Side-chain swaps in a minibinder against a bacterial SDR family oxidoreductase

The target is a bacterial SDR family oxidoreductase, with this sequence: MASSRPPRIWRWRSGSGSWGIFRGRPRWTRWCCGRRRGSGRSIGVSEGGRASGAGDARPRRTALVTGATGGIGEAVARRLAADGFKVYAGGRRKGRLGRLAAEIGGVALPFDVTVEAEVKGARALVESGGARLDVLVNAAGVFDLAPVVETREETLGRNLAVNLAGVANVTRAFLPGMLEAASGLVINVGSVAGWRAFPDNAAYSASKYGLRGFHDVLLEELRGTGVRACLLEPGAVDTALWDPLDPDSAPHLPDRTEMLRPLDVARAVGFVAGLPRTVAVPLLRIERA

The starting minibinder has this sequence: DEEEDLKDALMQEIYRLARKILRWAYRNGKEAVRRDLPDQLFKLQHDQDDVPVDELRAFIDKAKAFLTANGVDPDASDDDDDDN

This is the structural model for those sequences.
């Protein structure tokens, strides 16, 4: 309830007349942090999951993975479950989510990231389960290739809606709880197409370049809050998203054997999620060697 | 859900047939097919849960008819490809 004032030590470092702009904006940080520091402050929980009948069980760390029925999202969900997280597997495909959740001991969470009412419903379900979300992985995505002259409004709109607006919707729903707890991690799955241009990638790249812009603003707003964010930018990853193209037959596309595997991306997520809270990885690029 | 599983299986068959069509189009310089077929497949992929099963089956039937009309056996295995 009562907000503590943010540390004032940075004021001397930034100086009012010569102080830095972003970290030296106490009114911005104070407004966000003061509003969000409730009684839910974390106490330095060190473990997840219920253990013995000694009554000292600690809550498992929780994760939400969007796009969990996609190749990257599924591999991430499995990796985080193997690391001991209680995983909420998010996506549209109820049957596949149910099977995945059963296999990993997680929770199926059907919802469409592009539909704000469904995102709010997903948040309510997570909160009614007593979980506090420790890790959000935004891995939902769609992929289309077309020349610029054939990039119709529907194609561009779909990529922007899922790959960018959907990330914003889910982040907006879950970030307040992380800020209140002064603890959490947001991992945004980007792409090499978010910083390099390729022919036929106009819709996809627009969404992934936009995600980088969204992520960079998120990083600035998270300074001093105890919440971290990472933009993970893999090269081409061998998933079903390529199936409409048959990349192995196309001379201008990478063969599937020359792509990263979904497991490679999941290892990177596991690495970032396993770091101490004091360590941030704002950007992580991985590619086929 | 049994309907999801059926649609998944039909999509796998669609991709299998489409691979044959794309290979044929590449070998024969059919650039319109190489451009148009992937565009249709992206739409099917994105909207899979909303597309009726009968429409997916109709796509399969059309793909088989196209291959047959162009001298490609729609049921041949990938091992029947020229491996030179």
């Amino acid at each position: 309830m009562a907000s503590s004032r943010p540390p004032r030590i940075w004021r001397w470092r930034s100086g009012s007349g010569s102080w830095g702009i972003f970290r030296g904006r106490p009114r911005w940080t104070r407004w966000c942090c003061g509003r969000r520091r409730g009684s839910g402050r974390s106490i330095g929980v060190s473990e997840g999951g219920r253990a013995s009948g000694a009554g000292d069980a600690r809550p498992r760390r929780t994760a939400l993975v969007t796009g969990a029925t996609g190749g990257i999202g599924e591999a991430v969900a499995r990796r985080l479950a193997a690391d001991g997280f209680k995983v909420y597997a998010g996506g549209r495909r109820k049957g596949r989510l149910g099977r995945l959740a059963a296999e990993i001991g997680g929770v199926a969470l059907p919802f469409d990231v592009t539909v704000e009412a469904e995102v709010k419903g997903a948040r309510a379900l997570v909160e009614s389960g007593g979980a506090r979300l420790d890790v959000l992985v935004n891995a939902a995505g769609v992929f289309d290739l077309a020349p610029v002259v054939e990039t119709r409004e529907e194609t561009l709109g779909r990529n922007l809606a899922v790959n960018l607006a959907g990330v914003a919707n889910v982040t907006r729903a879950f970030l307040p709880g992380m800020l209140e707890a002064a603890s959490g991690l947001v991992i945004n799955v980007g792409s090499v197409a978010g910083w390099r241009a390729f022919p036929d990638n106009a819709a996809y790249s627009a969404s992934k370049y936009g995600l980088r812009g969204f992520h960079d603003v998120l990083l600035e707003e998270l300074r001093g809050t105890g919440v971290r964010a990472c933009l993970l930018e893999p090269g081409a990853v061998d998933t079903a998203l390529w199936d409409p193209l048959d990349p192995d037959s196309a001379p201008h596309l990478p063969d599937r054997t020359e792509m990263l595997r979904p497991l490679d991306v999941a290892r990177a997520v596991g690495f970032v999620a396993g770091l101490p809270r004091t360590v941030a990885v704002p950007l992580l690029r991985i590619e086929r060697a | 859900d049994e309907e999801e599983d059926l649609k998944d299986a039909l999509m796998q068959e669609i991709y299998r047939l489409a691979r044959k069509i794309l290979r044929w189009a590449y070998r024969n310089g059919k650039e319109a097919v190489r451009r148009d077929l992937p565009d249709q497949l992206f739409k099917l992929q994105h909207d899979q849960d909303d597309v009726p099963v009968d429409e997916l089956r109709a796509f399969i039937d059309k793909a088989k008819a196209f291959l047959t009309a162009n001298g490609v056996d729609p049921d041949a295995s990938d091992d029947d490809d020229d491996d030179n």

All structures and outcomes here are computed predictions, and none has been measured in the laboratory.

The first candidate makes two swaps in the binder's second helix, P38Y and Q45Y. Computed binding goes down sharply. In the starting design, P38 rests on target L245, while Q45 hydrogen-bonds to the backbone of target A240 and lies against target P244. The candidate cannot be placed reliably on the target. One or both aromatic rings may be too bulky here, and the starting design remains the running best.

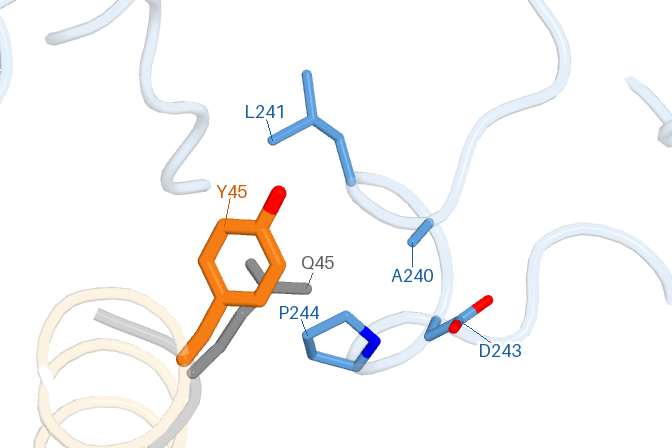
Binder swap Q45Y beside target A240, L241, D243 and P244, with the old side chain gray, the new one orange and target residues blue. Throughout, dashed lines are the polar contacts of just the one model drawn; the discussion ignores those that don't recur across predictions.

Next, F42L is paired with Q45R, giving a large predicted loss. Binder F42 originally spans two stretches of the target, F143 to L145 and P244 to L245. Leucine offers less surface, and arginine puts a long, charged chain where Q45 meets the target backbone. Either could be responsible, and no dependable bound structure emerges to tell them apart. Neither is kept.

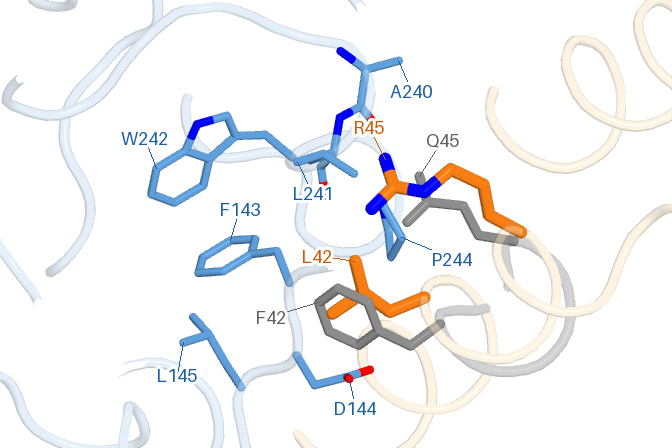
Binder swaps F42L and Q45R, overlaid on the earlier pose near target F143, D144, L145, A240 and P244.

With E4A in the first helix and R34E in the second, predicted binding is greatly reduced. Binder E4 hydrogen-bonds to the backbone of target K94, G95 and R96, whereas binder R34 has no lasting contact. Alanine cannot make those side-chain bonds, so E4A is the likelier cause, though the candidate's placement is too uncertain to confirm it. The pair is dropped.

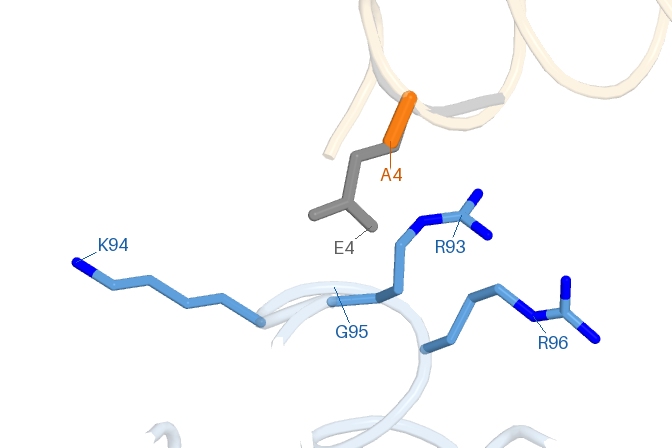
Binder swap E4A, overlaid on the earlier pose beside target R93, K94, G95 and R96.

The swaps D39E and L41E, both in the second helix, bring a large predicted loss. Binder D39 has no regular partner, but L41 sits against target P244. The candidate has no trustworthy binding position. A plausible explanation is that charged glutamate, which prefers water, is a poor substitute for leucine against a nonpolar proline ring. The starting design stays.

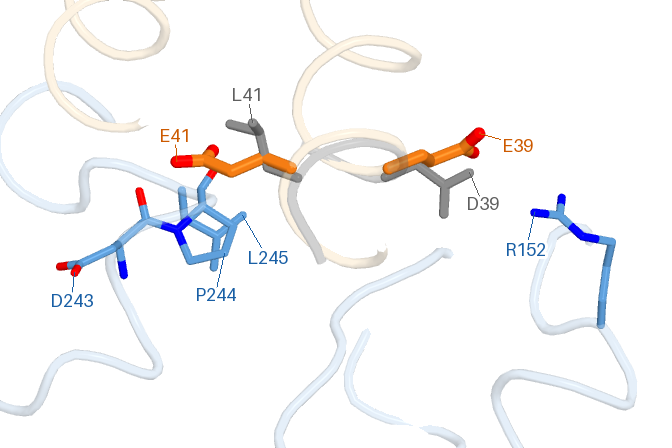
Binder swaps D39E and L41E, overlaid on the earlier pose with target R152, D243, P244 and L245.

Another candidate combines F42Q and H46Y in the second helix, and computed binding goes up. The binder settles into a shifted position. Its Q42 touches fewer residues than phenylalanine does, but stays against target D144 and P244 and adds a hydrogen bond to the backbone of target L145. Binder Y46 gives up histidine's hydrogen bonds to target D144 and R158. It still lies against target V142 and R158, now reaches target R27, R92 and V162, and forms a backbone hydrogen bond with R92.

Elsewhere, binder L37 and Q40 meet target W10, and binder D47 moves away from the like charge of target E154. The new polar bonds, tyrosine's longer reach and the eased repulsion may all help, so neither swap can take sole credit. Both enter the running best.

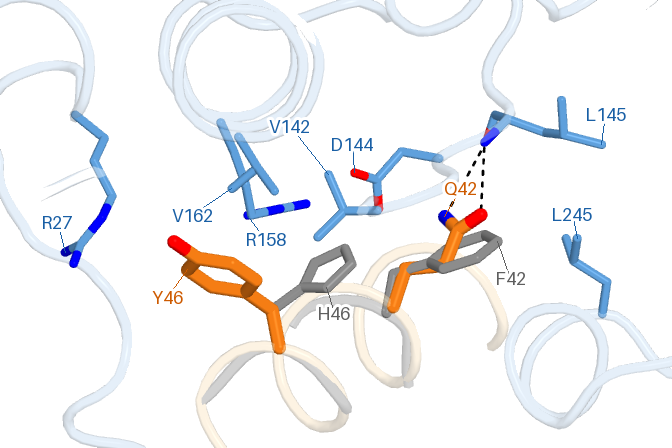
Binder swaps H46Y and F42Q, with the old binder overlaid on the new pose, among target R27, V142, D144, L145, R158, V162 and L245.

On this new background, Q45K is tried alone. Predicted binding is strongly reduced. Lysine still touches target A240, L241 and P244, but glutamine's hydrogen bond to the A240 backbone is gone, as is the salt bridge from binder R23 to target D246. Together with the earlier tyrosine and arginine candidates, this suggests that the site suits a neutral amide of glutamine's length. The binder keeps Q45.

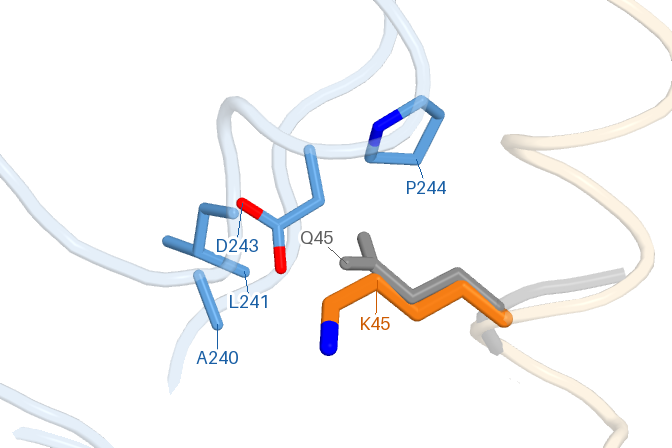
Binder swap Q45K next to target A240, L241, D243 and P244.

Combining D49I in the second helix with N70T in the third gives a predicted loss. Binder D49 forms a salt bridge with target R93, while isoleucine merely leans on target R92 and R93. Binder position 70 loses only a glancing touch on target S3. The binder also shifts. Nonpolar contact probably fails to make up for the missing charge pair, and neither swap is retained.

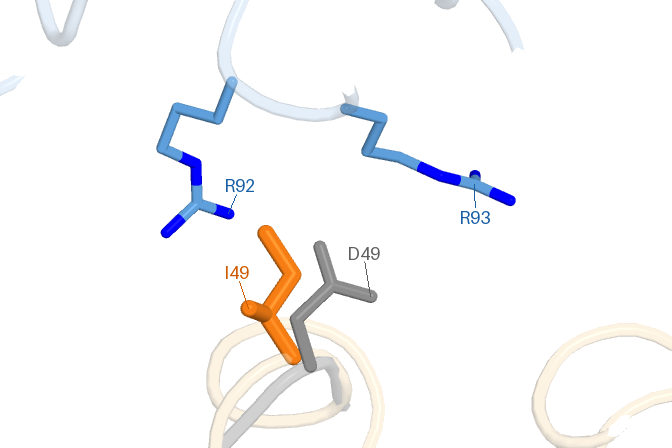
Binder swap D49I with target R92 and R93.

K62Q and N70Q both alter the third helix, and computed binding falls steeply. Binder K62 has no stable contact, N70 only grazes target S3, and neither glutamine engages the target. The binder moves, separating its E4 from target G95, its I21 from target W10 and its Y26 from target S249. Contacts at the swapped positions do not explain this result. The running best stands.

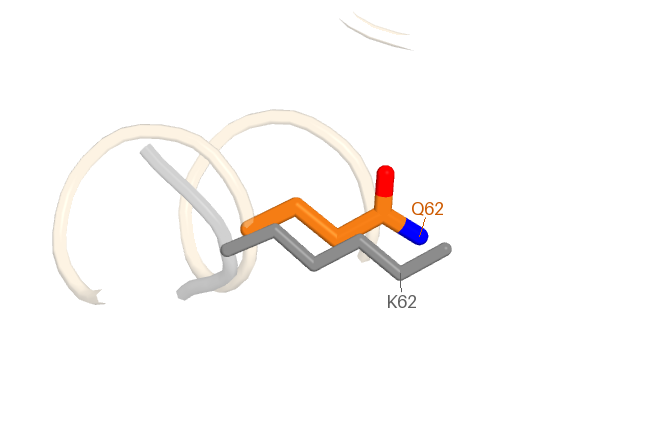
Binder swap K62Q, with the old binder overlaid on the new pose and no target residue near enough to draw.

The next candidate carries R19W in the first helix and D50N in the second. The predicted loss is large. In the running best, binder R19 lies against target D246, and binder D50 forms a salt bridge with target R23. Each swap removes a charge that complements its neighbour on the target, which may be why no convincing complex is predicted. Both are discarded.

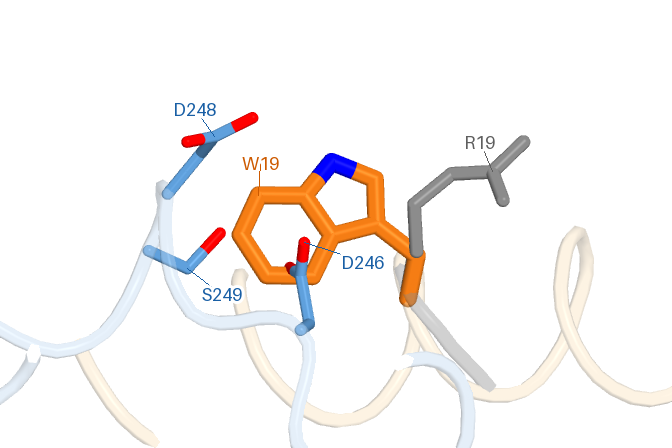
Binder swap R19W, overlaid on the earlier pose near target D246, D248 and S249.

Two charge reversals, E4K in the first helix and E55R in the third, send computed binding far down. Binder E55 only brushes target S18 and G20, but E4 accepts hydrogen bonds from the backbone of target K94 to R96. Lysine cannot accept them and brings positive charge to an already basic patch. The new contacts are uncertain, yet this discarded pair points the same way as the E4A candidate: position 4 appears to need its carboxylate.

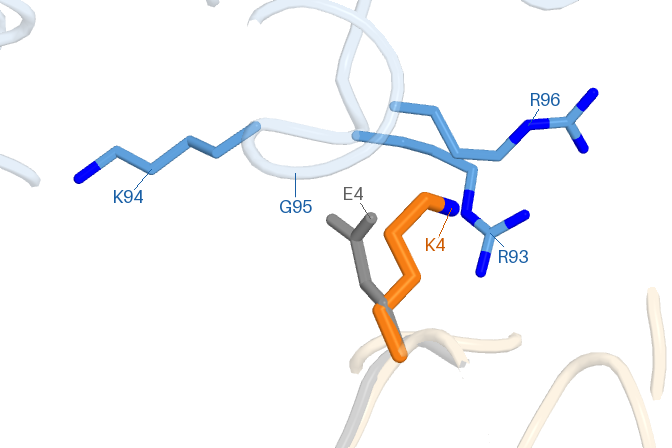
Binder swap E4K, overlaid on the earlier pose beside target R93, K94, G95 and R96.

R23L is a single swap in the first helix, and predicted binding is much reduced. Binder R23 forms a salt bridge with target D246 and a hydrogen bond with target S249. Leucine can make neither and hardly reaches S249. The binder shifts, and its Y26 comes away from target S249 and A250. This polar patch seems to call for a long, positive side chain, so arginine stays.

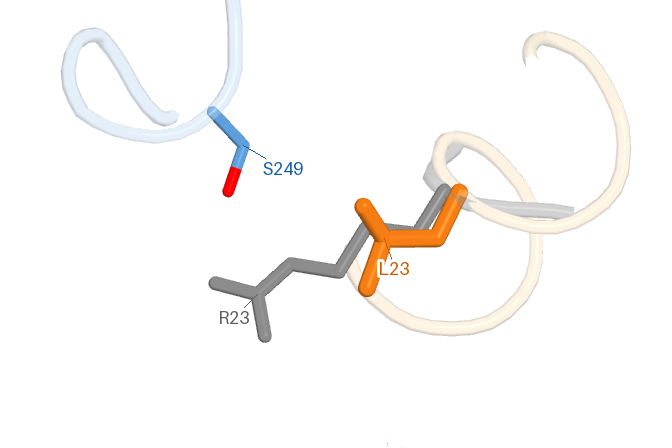
Binder swap R23L near target S249, with the old binder overlaid on the new pose.

When Q42V in the second helix joins E55V in the third, computed binding goes down. Binder V42 preserves the contacts with target D144 and P244 but cannot hydrogen-bond to the backbone of target L145. Binder position 55 loses only faint contacts, while binder D39 ends up near the like charge of target D144. The missing hydrogen bond is a reasonable suspect, and the pair is not carried forward.

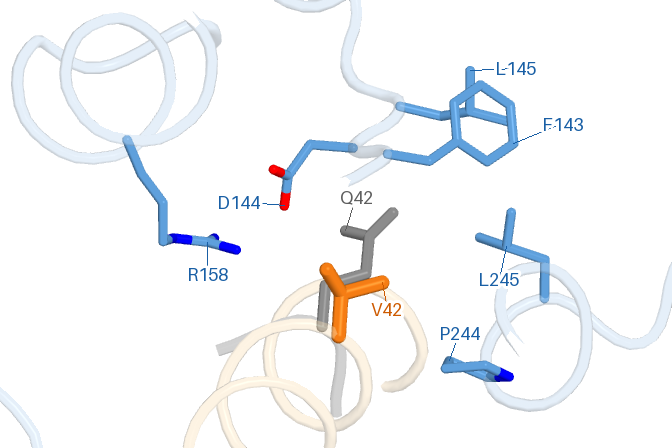
Binder swap Q42V among target F143, D144, L145, R158, P244 and L245.

D39Y is a single swap in the second helix, and predicted binding is improved. The aspartate only skims target R152 and T155, whereas tyrosine lies against R152 and hydrogen-bonds to target E154. Its reach and lack of charge probably suit a surface that includes acidic residues. The gain comes even though binder Y46 leaves target R27 and binder Q40 loses a hydrogen bond to target W10, suggesting that those contacts are dispensable. Y39 joins the running best.

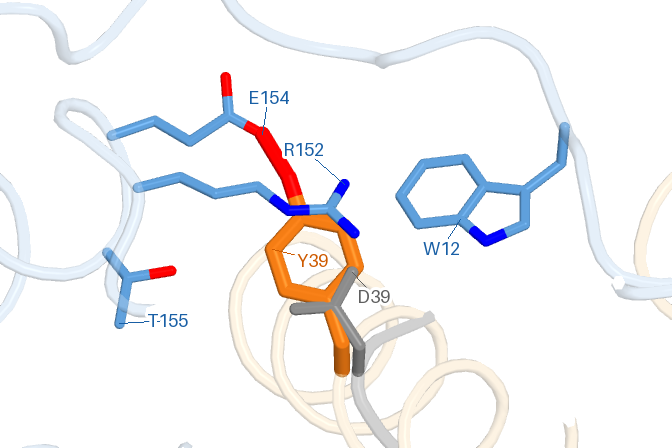
Binder swap D39Y with target W12, R152, E154 and T155.

Y26R in the first helix and P38V in the second together yield a predicted gain. Binder Y26 rests on target S249, A250 and P251; arginine gives up P251, keeps A250 and hydrogen-bonds to S249. Binder V38 touches target L245, as proline does in the running best. The binder repositions, and its R35 now lies against target E150. The added hydrogen bond may help, as may relieving the helix of a proline, but their effects cannot be separated. Both swaps are carried forward.

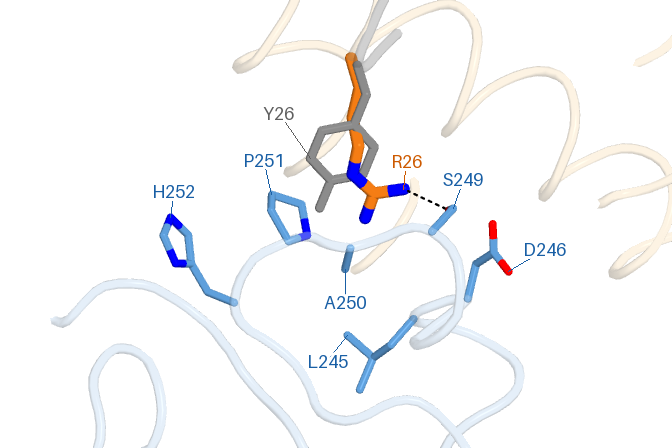
Binder swap Y26R beside target L245, D246, S249, A250, P251 and H252.

A candidate with R26D and Q42Y shows a large predicted loss. Binder D26 lacks arginine's hydrogen bond and scarcely reaches target S249. Binder Y42 adds contact with target F143 and L245, and bonds to the backbone of target F143 instead of L145, as the binder shifts. A short acid may be unsuitable near target D246, and the larger ring may disturb the fit. The running best is retained.

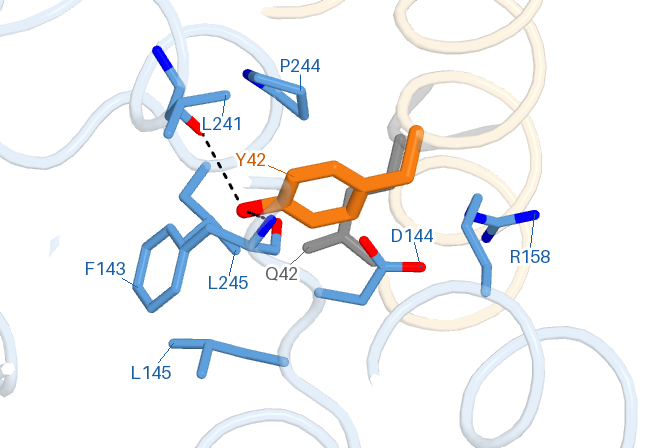
Binder swap Q42Y among target F143, D144, L145, R158, L241, P244 and L245.

Q42Y is then paired with Y39D, and computed binding drops sharply. Binder D39 loses tyrosine's contact with target R152 and replaces the hydrogen bond to target E154 with a close approach of like charges. Binder Y42 keeps the bond to the backbone of target L145 and touches more residues than glutamine, yet the binder moves and its R35 parts from target P147 and E150. Repulsion at position 39 and bulk at 42 could both contribute. Extra contact at one position does not ensure a predicted gain, and neither swap is kept.

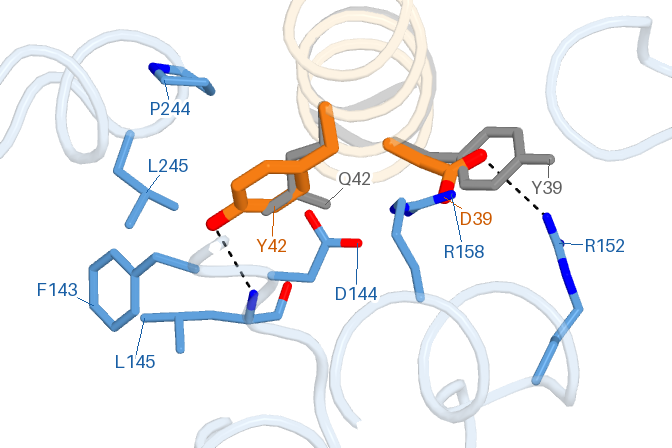
Binder swaps Q42Y and Y39D, with the old binder overlaid on the new pose, near target F143, D144, L145, R152 and P244.

The best design overall carries Y26R, P38V, D39Y, F42Q and H46Y. Its predicted binding is greatly improved over the start, and its interface is modelled with confidence. Its sequence is: DEEEDLKDALMQEIYRLARKILRWARRNGKEAVRRDLVYQLQKLQYDQDDVPVDELRAFIDKAKAFLTANGVDPDASDDDDDDN

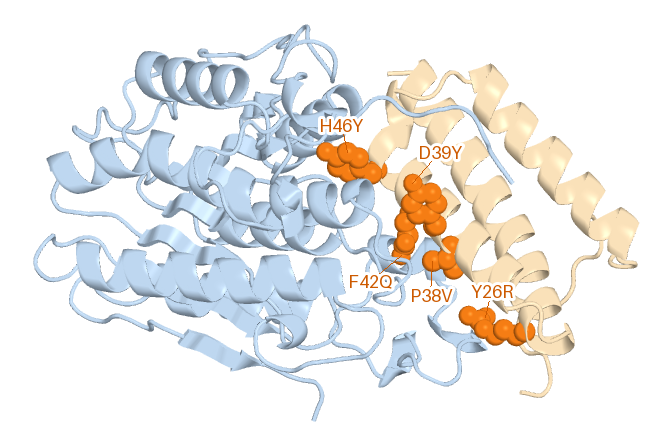
The whole final complex, with the target pale blue, the binder pale orange and the side chains that differ from the start shown as orange spheres.

Against this target, the predictions favor a binder whose first two helices match the local charges. Acidic side chains belong opposite the target's basic stretch from R93 to R99: binder E4 bonds to its backbone, D5 pairs with target R99, D8 with target R93 and R96, and D49 with target R93. Binder D50 pairs with target R37 in the final model. Arginines at binder positions 19, 23 and 26 suit the region around target D246 and S249, with the clearest evidence for position 23, and binder R35 complements target E150.

At the centre, the predictions favor binder Y15, V38 and L41 covering target P244 and L245, with neutral glutamines at binder positions 42 and 45 bonding to the backbone of target L145 and A240. Tyrosine suits binder position 39, against target R152 and E154, and position 46, against target R92, V142, R158 and V162.

The clearest swaps to avoid are Q45K and R23L, each of which gives a large predicted loss alone. Paired swaps argue more tentatively against removing the acids at binder positions 4 and 49, placing acids at 26, 39 or 41, and putting large rings at 19, 38, 42 or 45. Even the third helix, which hardly meets the target, cannot be assumed free to change.